The starting design is a 75-residue minibinder, modelled against deoxycytidine triphosphate deaminase from Deinococcus, an enzyme that removes the amino group from dCTP. The target sequence shown may be one domain of the protein.

Target: MSIVTHKNLSGAINKGIDSVLIDPLLDESQIGNISVDLRLGYDFLVSIKTRSSYISLDKHGNYRSTTSYFQNTRRDVGDGFLVYPGQLVLTTSLEYVKLPGNIYAEIITRSSYNRLGIRLSTTLQPGFRGCVPIEIANDSNNPVELIIGSRLIQMKLYSIDEDLDYGSSSRKYYGDTSPNSSRASEDYEIALLASMSKKSKIL

Starting design: MSFEEFKKAYFEFMKKNGVDEDFLKFLLEQSGDDVIRLRPNFNKYGLDLVEKEGLKKEDFNRYYKAYREFFKKLQ

Backbone model:
């Protein structure tokens, strides 16, 4: 596995269905030497304080849908969006990304935003498509205003030796253009593990 | 340019370049309320069709070339 460099990067992007697709690419300068900058999207799920004392993942117990812990909001490009210390914000990149089956991506916060305490990190499996899902946290003591459409995201592309068919509808978040709440409760082992608990009379 | 004028220009350009009219109508119906929200629809729904065998890869590539040309001329 090797990082896709500038020489190969501009030649490998937006060339048709078998290439990496990044749309919209509003400024060619987003394509750097070893990475592509991505922009903050305009749809958000903002975490809210729940009346429950905790978030349950067990659908058979004191479960509430994870969507009940988030409030949907939308902004326009150029608007400000405040992220408070300790707040979790779910969003996407502005750009719709499609990876071929031999390309893997690492997604991180650009350095200038990391220095403000803004954290994000995720990976995209080969064959991924959709707007890049982003979980933003603020690890600083200060509210940070993010501008919708700003280049706060950095994507590094890695070539792998084989074509992995991961781009199926069975994957979480595949093909989405809007943020989703957690689907951890859909992990089939949660119900099994919960049924093994001494709290469950069925065990 | 108003968003409605933009949609008309987009539709006519893509149609003139051989993009299927019913596909274009569908994309514009999904467009939301501005040009930024419209742009990813081509990739989203075009790739959906290819995966469902409703659009051949070579036709996607021909459509994608026209799509890229249209938005390049706006910049």
């Amino acid at each position: 596995m090797s990082i896709v460099t500038h020489k190969n990067l501009s030649g490998a992007i937006n060339k048709g269905i078998d290439s990496v697709l990044i749309d919209p690419l509003l400024d060619e300068s987003q394509i750097g030497n070893i990475s592509v900058d991505l922009r903050l999207g305009y749809d958000f799920l903002v975490s809210i304080k729940t009346r429950s004392s905790y978030i349950s993942l067990d659908k058979h117990g004191n479960y509430r849908s994870t969507t009940s812990y988030f409030q949907n909001t939308r902004r326009d490009v150029g608007d400000g969006f405040l992220v408070y210390p300790g707040q979790l914000v779910l969003t996407t990149s502005l750009e719709y990304v499609k990876l071929p089956g031999n390309i893997y991506a690492e997604i991180i916060t650009r350095s200038s935003y990391n220095r403000l305490g803004i954290r994000l990190s995720t990976t995209l499996q080969p064959g991924f498509r959709g707007c890049v899902p982003i979980e933003i946290a603020n690890d600083s003591n200060n509210p940070v205003e993010l501008i919708i459409g700003s280049r706060l995201i950095q994507m590094k592309l890695y070539s792998i030796d084989e074509d992995l068919d991961y781009g199926s509808s069975s994957r979480k978040y595949y093909g989405d253009t809007s943020p989703n709440s957690s689907r951890a409760s859909e992990d089939y082992e949660i119900a099994l593990l919960a049924s093994m608990s001494k709290k469950s009379k069925i065990l | 340019m108003s968003f409605e004028e933009f949609k008309k220009a987009y539709f006519e350009f893509m149609k003139k370049n051989g993009v299927d009219e019913d596909f274009l109508k569908f994309l514009l119906e999904q467009s939301g309320d501005d040009v930024i929200r419209l742009r990813p629809n081509f990739n989203k729904y075009g790739l959906d069709l290819v995966e469902k065998e409703g659009l051949k890869k070579e036709d996607f590539n021909r459509y994608y070339k026209a799509y890229r040309e249209f938005f390049k001329k706006l910049q």

Structures and outcomes alike are computed, not measured: each effect comes from comparing a prediction model's interface scores for the variant and for the best design before it.

The starting design lays two helices across the target. On helix 3, binder I36 packs against target Y42, V77 and L94, while L47 packs on I17, K98 and R129. Binder D48 and E51 both form salt bridges with target R129. On helix 4, F60 packs on target I17 and L21, K57 pairs with D18, Y64 hydrogen-bonds to N14 and D23, and R68 forms a salt bridge with D23. The site is therefore mixed: greasy patches around I17 and L94, acids at D18, D23 and D43, and bases at R74, K98 and R129.

The first variant carries the swaps K44→E and F60→M, and its predicted binding is greatly reduced, so the starting design remains the incumbent. K44 packs on target Y96 and T177, and its backbone hydrogen-bonds to R129; F60 rests on I17 and L21. The model finds no dependable placement for the variant, so there are no new contacts to compare. K44→E reverses a charge and F60→M removes an aromatic ring, but the contacts do not show which matters.

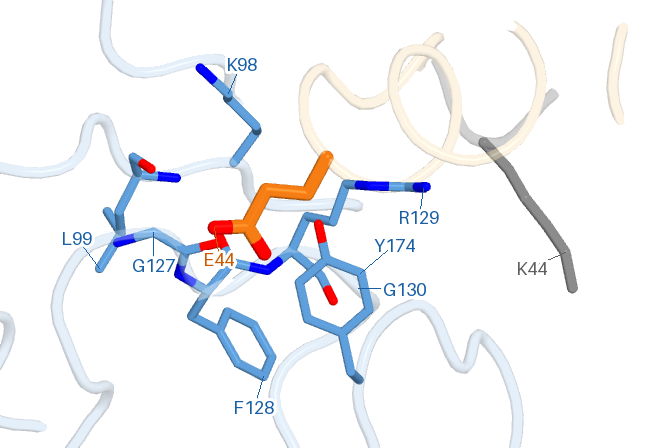
Close-up of K44→E laid onto the earlier design's pose, with the old side chain gray, the new one orange and target residues K98, L99, G127, F128, R129, G130 and Y174 blue. The close-ups each come from a single predicted structure, whose polar contacts are dashed; the text goes by what most predictions agree on, which may be fewer bonds.

With L47→Q and Y64→L, computed binding goes down by a wide margin, and the incumbent stands. L47 packs on target I17, K98 and R129, and Y64 both packs on N14 and L21 and hydrogen-bonds to N14 and D23. The variant again lacks a reliable pose. Leucine at 64 cannot make the tyrosine's side-chain hydrogen bonds, which may contribute, though the polar swap at 47 came with it.

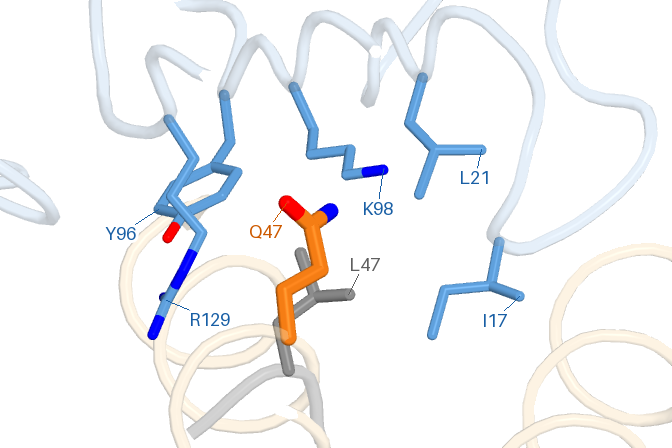
Close-up of L47→Q laid onto the earlier design's pose, with target residues I17, L21, Y96, K98 and R129.

The pair K44→P and E51→Q is expected to reduce affinity severely; the incumbent is kept. E51 forms a salt bridge with target R129 and also contacts Y174, while K44 sits mid-helix beside Y96 and T177. No trustworthy pose emerges. Proline tends to disrupt a helix interior, and glutamine lacks the charge to pair with R129, so either swap could plausibly be responsible.

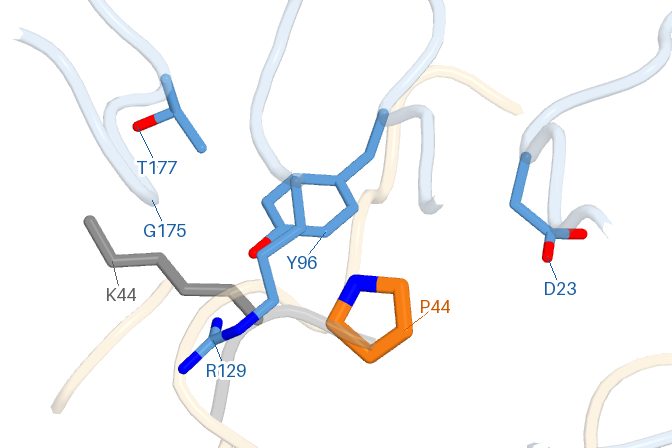
Close-up of K44→P laid onto the earlier design's pose, with target residues D23, Y96, R129, G175 and T177.

For R37→Y with N43→H, predicted binding is improved, and this variant becomes the incumbent. R37 packs on target Y42 and R74, with its positive charge close to that of R74; Y37 keeps the packing and hydrogen-bonds to D43. H43 retains the hydrogen bond to D23 that N43 made, and now packs on D23 as well as Y96. Some contacts elsewhere disappear, including F60 on L21. The larger aromatic ring of H43 may help by adding contact surface, but the two swaps are not separated.

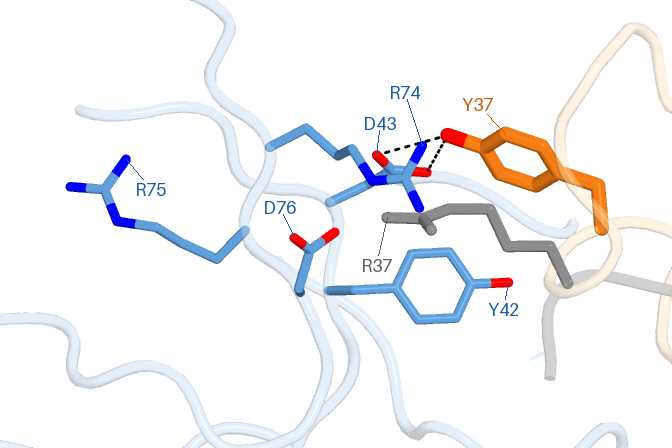
Close-up of R37→Y with target residues Y42, D43, R74, R75 and D76.

Swapping D34→E and F60→L leaves predicted affinity far lower, and the incumbent is unchanged. D34, in the loop before helix 3, forms a salt bridge with target R74, and F60 packs on I17. Neither new residue has a confidently modelled position. Glutamate keeps the charge but is longer, and leucine is greasy but not aromatic; a poorer fit at either place is possible, not demonstrated.

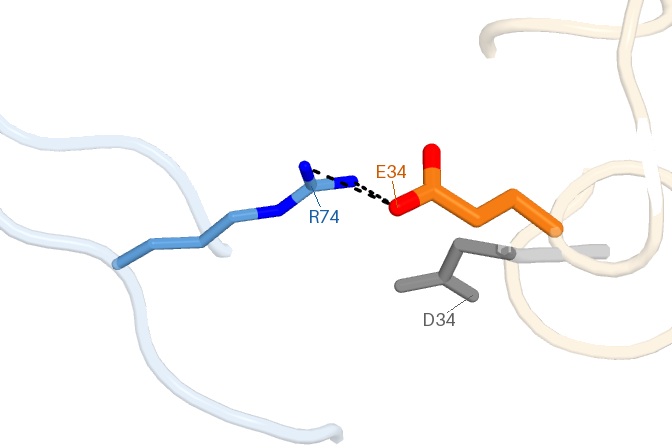
Close-up of D34→E with target residue R74.

The swaps Y37→E and R39→L together bring a large drop in computed binding, so neither is carried forward. E37 gains a salt bridge with target R74 but loses the tyrosine's contacts with Y42 and D43. L39 still packs on P24 but gives up the arginine's salt bridge with D23. Contacts from K44 to R129 and from E51 to Y174 also vanish. A negative charge at 37 may suit R74 yet sit badly near D43.

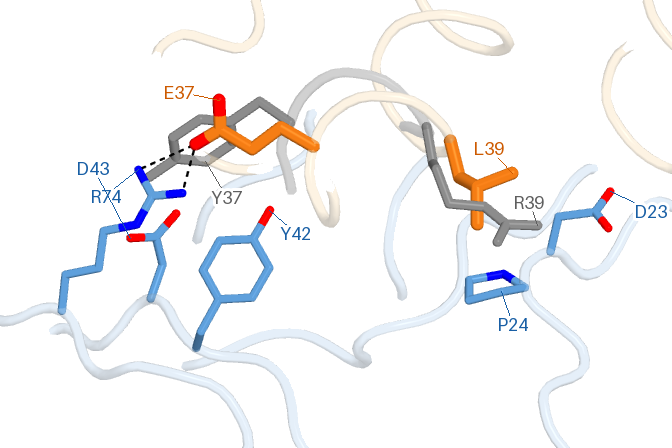
Close-up of Y37→E and R39→L with target residues D23, P24, Y42, D43 and R74.

When R39→N is joined by N61→T, predicted binding is much reduced, and the incumbent holds. R39 pairs with target D23 and packs on P24; the side chain of N61 hydrogen-bonds to the backbone of I17. The model does not settle on a pose. Asparagine has no charge to offer D23, but the contacts cannot say whether that, or the change at 61, explains the result.

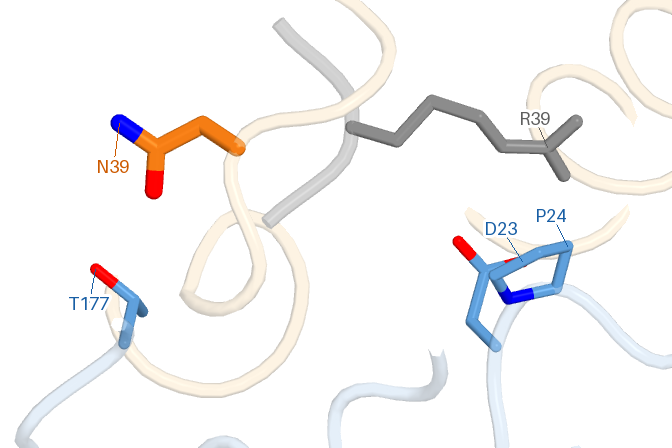
Close-up of R39→N laid onto the earlier design's pose, with target residues D23, P24 and T177.

The variant with P40→V and Y64→F is predicted to bind better, and it replaces the incumbent. P40 packs only on target T177, whereas V40 reaches Y96 and C131 too. F64 keeps Y64's packing on N14, G16 and L21, losing only K15. Elsewhere, D34 adds a hydrogen bond to Y42, and K44 adds one to T177. The broader nonpolar contact of V40 is a plausible benefit, though the swap at 64 shares any credit.

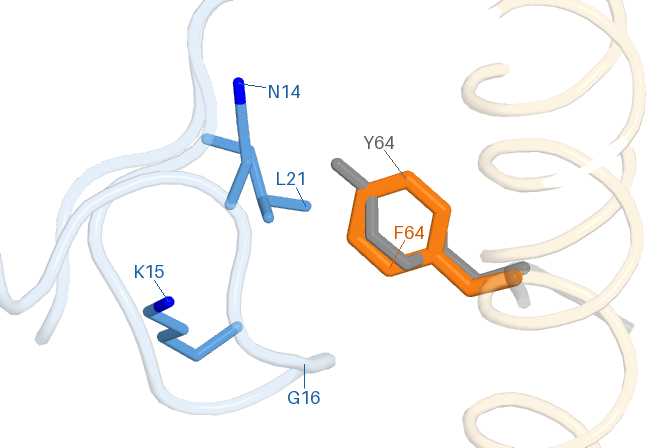
Close-up of Y64→F with target residues N14, K15, G16 and L21.

V50→M and F60→I give a steep fall in predicted affinity, and the incumbent remains. V50 packs on target I17, but M50 makes no stable contact; I60 still touches I17. L47 also loses its packing on I17 and Y96, while new polar contacts from D48 to Y96 and from E51 to K98 do not compensate. Longer, more flexible methionine may fit this spot less well than compact valine.

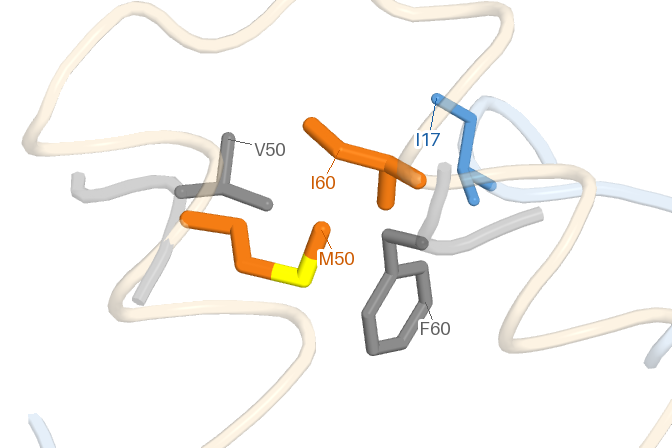
Close-up of F60→I and V50→M with target residue I17.

With I36→R and R39→A, computed binding goes down heavily, leaving the incumbent in place. I36 packs on target P24, Y42 and L94; R36 touches Y42 and V77 instead. A39 keeps P24 but loses the salt bridge with D23, and D34 no longer contacts Y42. Placing a charge where a greasy side chain packed is a likely cost, but the loss at 39 is mixed in with it.

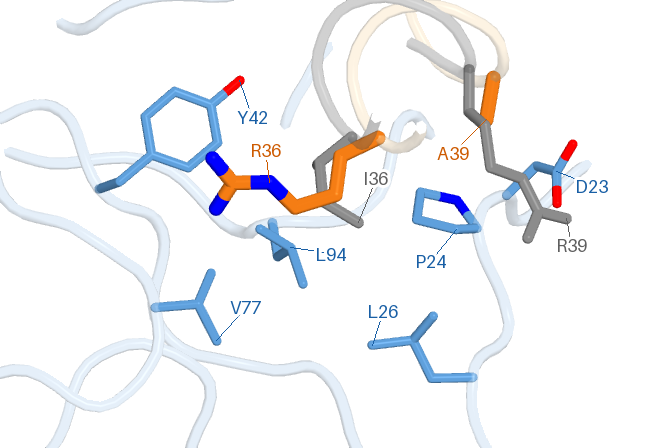
Close-up of I36→R and R39→A with target residues D23, P24, L26, Y42, V77 and L94.

L47→V and F60→R are expected to reduce affinity strongly, and they are not kept. L47 packs on target I17, Y96, K98 and R129, whereas the shorter V47 holds no steady contact. R60 still packs on I17 but brings its positive charge close to that of R129. D34 also loses its salt bridge with R74. Lost reach at 47 and repulsion at 60 are both reasonable explanations.

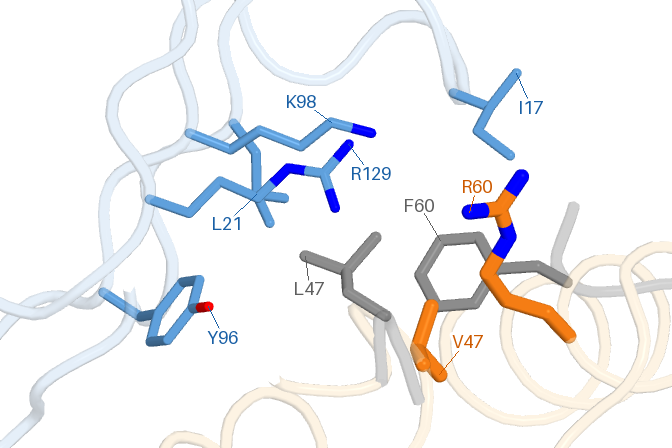
Close-up of L47→V and F60→R with target residues I17, L21, Y96, K98 and R129.

Given Y37→R and R68→K, the model puts predicted affinity higher, and this variant becomes the incumbent. Position 37 returns to its original arginine, which now forms a salt bridge with target D43 in place of the tyrosine's packing and hydrogen bonds. K68 keeps the side-chain hydrogen bond to the backbone of N14. Charge pairing with D43 may favor R37, although the swap at 68 came along with it.

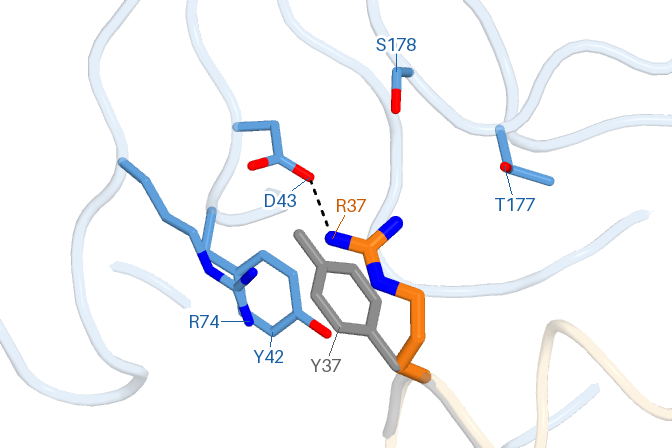
Close-up of Y37→R with target residues Y42, D43, R74, T177 and S178.

Combining D34→P and H43→F leaves predicted binding drastically reduced, so the incumbent stays. D34 contacts target Y42 and pairs with R74; H43 packs on D23 and Y96 and hydrogen-bonds to D23. No pose is reliable here. Proline cannot supply the charge for R74, and phenylalanine's side chain cannot hydrogen-bond to D23, so both swaps are suspects.

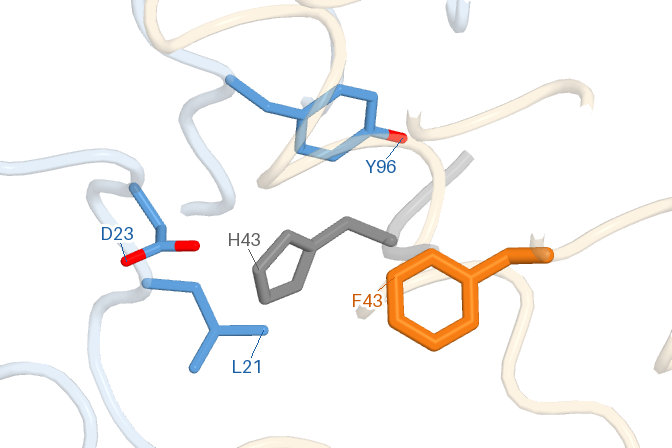
Close-up of H43→F laid onto the earlier design's pose, with target residues L21, D23 and Y96.

Under R37→Q and R39→E, predicted binding is essentially unchanged, and the incumbent is retained. Q37 has only slight contact with target Y42 and R74, losing the salt bridge with D43. E39 still packs on P24 but sets a negative charge near D23. Meanwhile K68 shifts from the backbone of N14 to a salt bridge with D23, which may offset part of the loss.

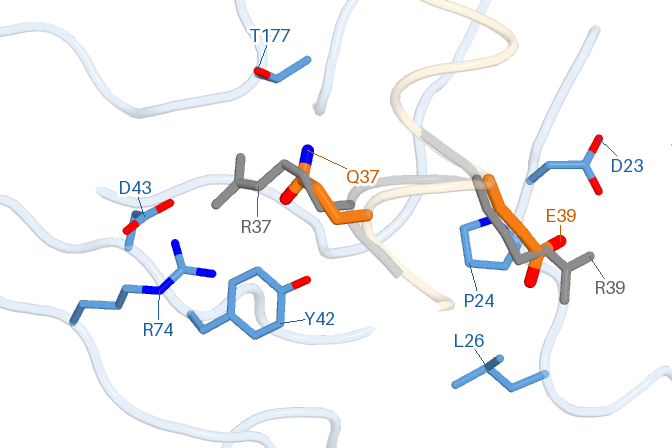
Close-up of R37→Q and R39→E with target residues D23, P24, L26, Y42, D43, R74 and T177.

D34→E paired with F64→I makes predicted affinity far lower, and the incumbent is kept. D34 contacts target Y42 and R74, while F64 packs on N14, G16 and L21. The variant has no dependable pose. Isoleucine lacks the flat aromatic ring of F64, a possible reason, but the longer acid at 34 is not ruled out.

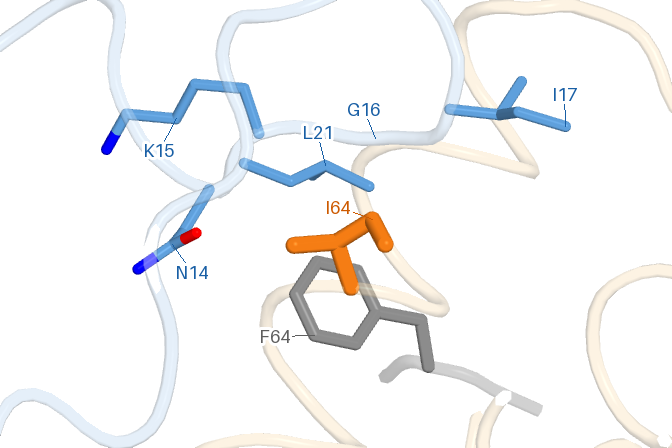
Close-up of F64→I laid onto the earlier design's pose, with target residues N14, K15, G16, I17 and L21.

Replacing V40→Q and L47→Q leaves computed binding about level, so the incumbent is not displaced. Q40 hydrogen-bonds to the backbone of target L94 and packs on C131, but loses Y96 and T177. Q47 keeps I17, K98 and R129 and hydrogen-bonds to K98, while losing Y96. New polar contacts may balance the lost packing.

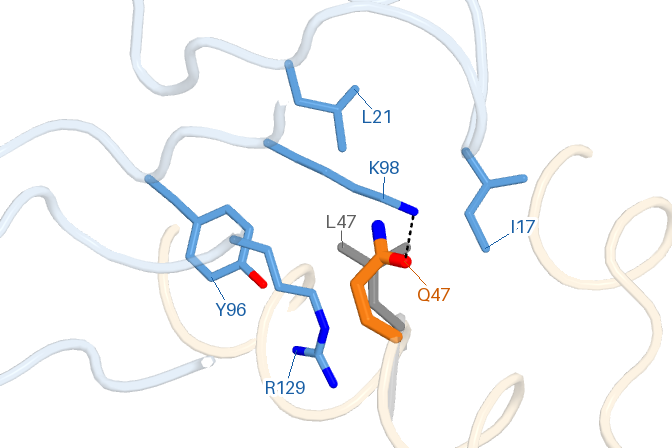
Close-up of L47→Q with target residues I17, L21, Y96, K98 and R129.

The best design overall is the variant that introduced Y37→R and R68→K. It differs from the starting design by N43→H, P40→V, Y64→F and R68→K, and its predicted binding is far better. The model is confident in this interface, but whether the protein really binds is unknown.

Best design: MSFEEFKKAYFEFMKKNGVDEDFLKFLLEQSGDDVIRLRVNFHKYGLDLVEKEGLKKEDFNRYFKAYKEFFKKLQ

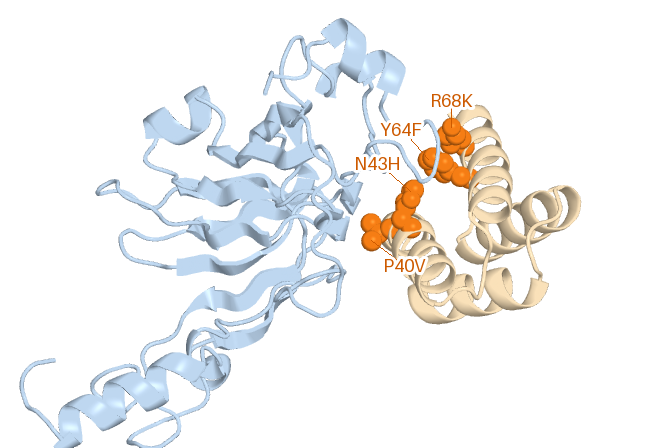
The whole final complex, with the target pale blue, the binder pale orange and the side chains that differ from the start shown as orange spheres.

Taken together, the predictions favor a binder that matches the target's greasy patches and charges position by position. Around target I17 and L21, they favor aromatic F60 and F64 with compact V50. Every replacement tried at 60 (M, L, I and R) accompanies a large loss, as do L and I at 64, though always beside another swap. Near Y42 and L94, nonpolar I36 is the safer choice over arginine.

L47 offers broad packing; glutamine is tolerated there in the later design, while valine appears only in a failed pair. V40 looks better than proline, again with a partner swap, and Q40 is neutral alongside Q47. H43 suits D23 and Y96 by combining an aromatic ring with hydrogen bonding.

For charges, the model favors D34 facing R74, D48 and E51 facing R129, and K57 facing D18; D48 and K57 were never varied. At 37, arginine can pair with D43, tyrosine and glutamine can serve, and glutamate is best avoided. R39 pairs with D23, yet E39 costs little beside Q37, so that salt bridge is not clearly essential. A basic residue at 68 can reach N14 or D23. Proline or glutamate at 44, and proline at 34, are poor bets, with the caution that none was tested alone.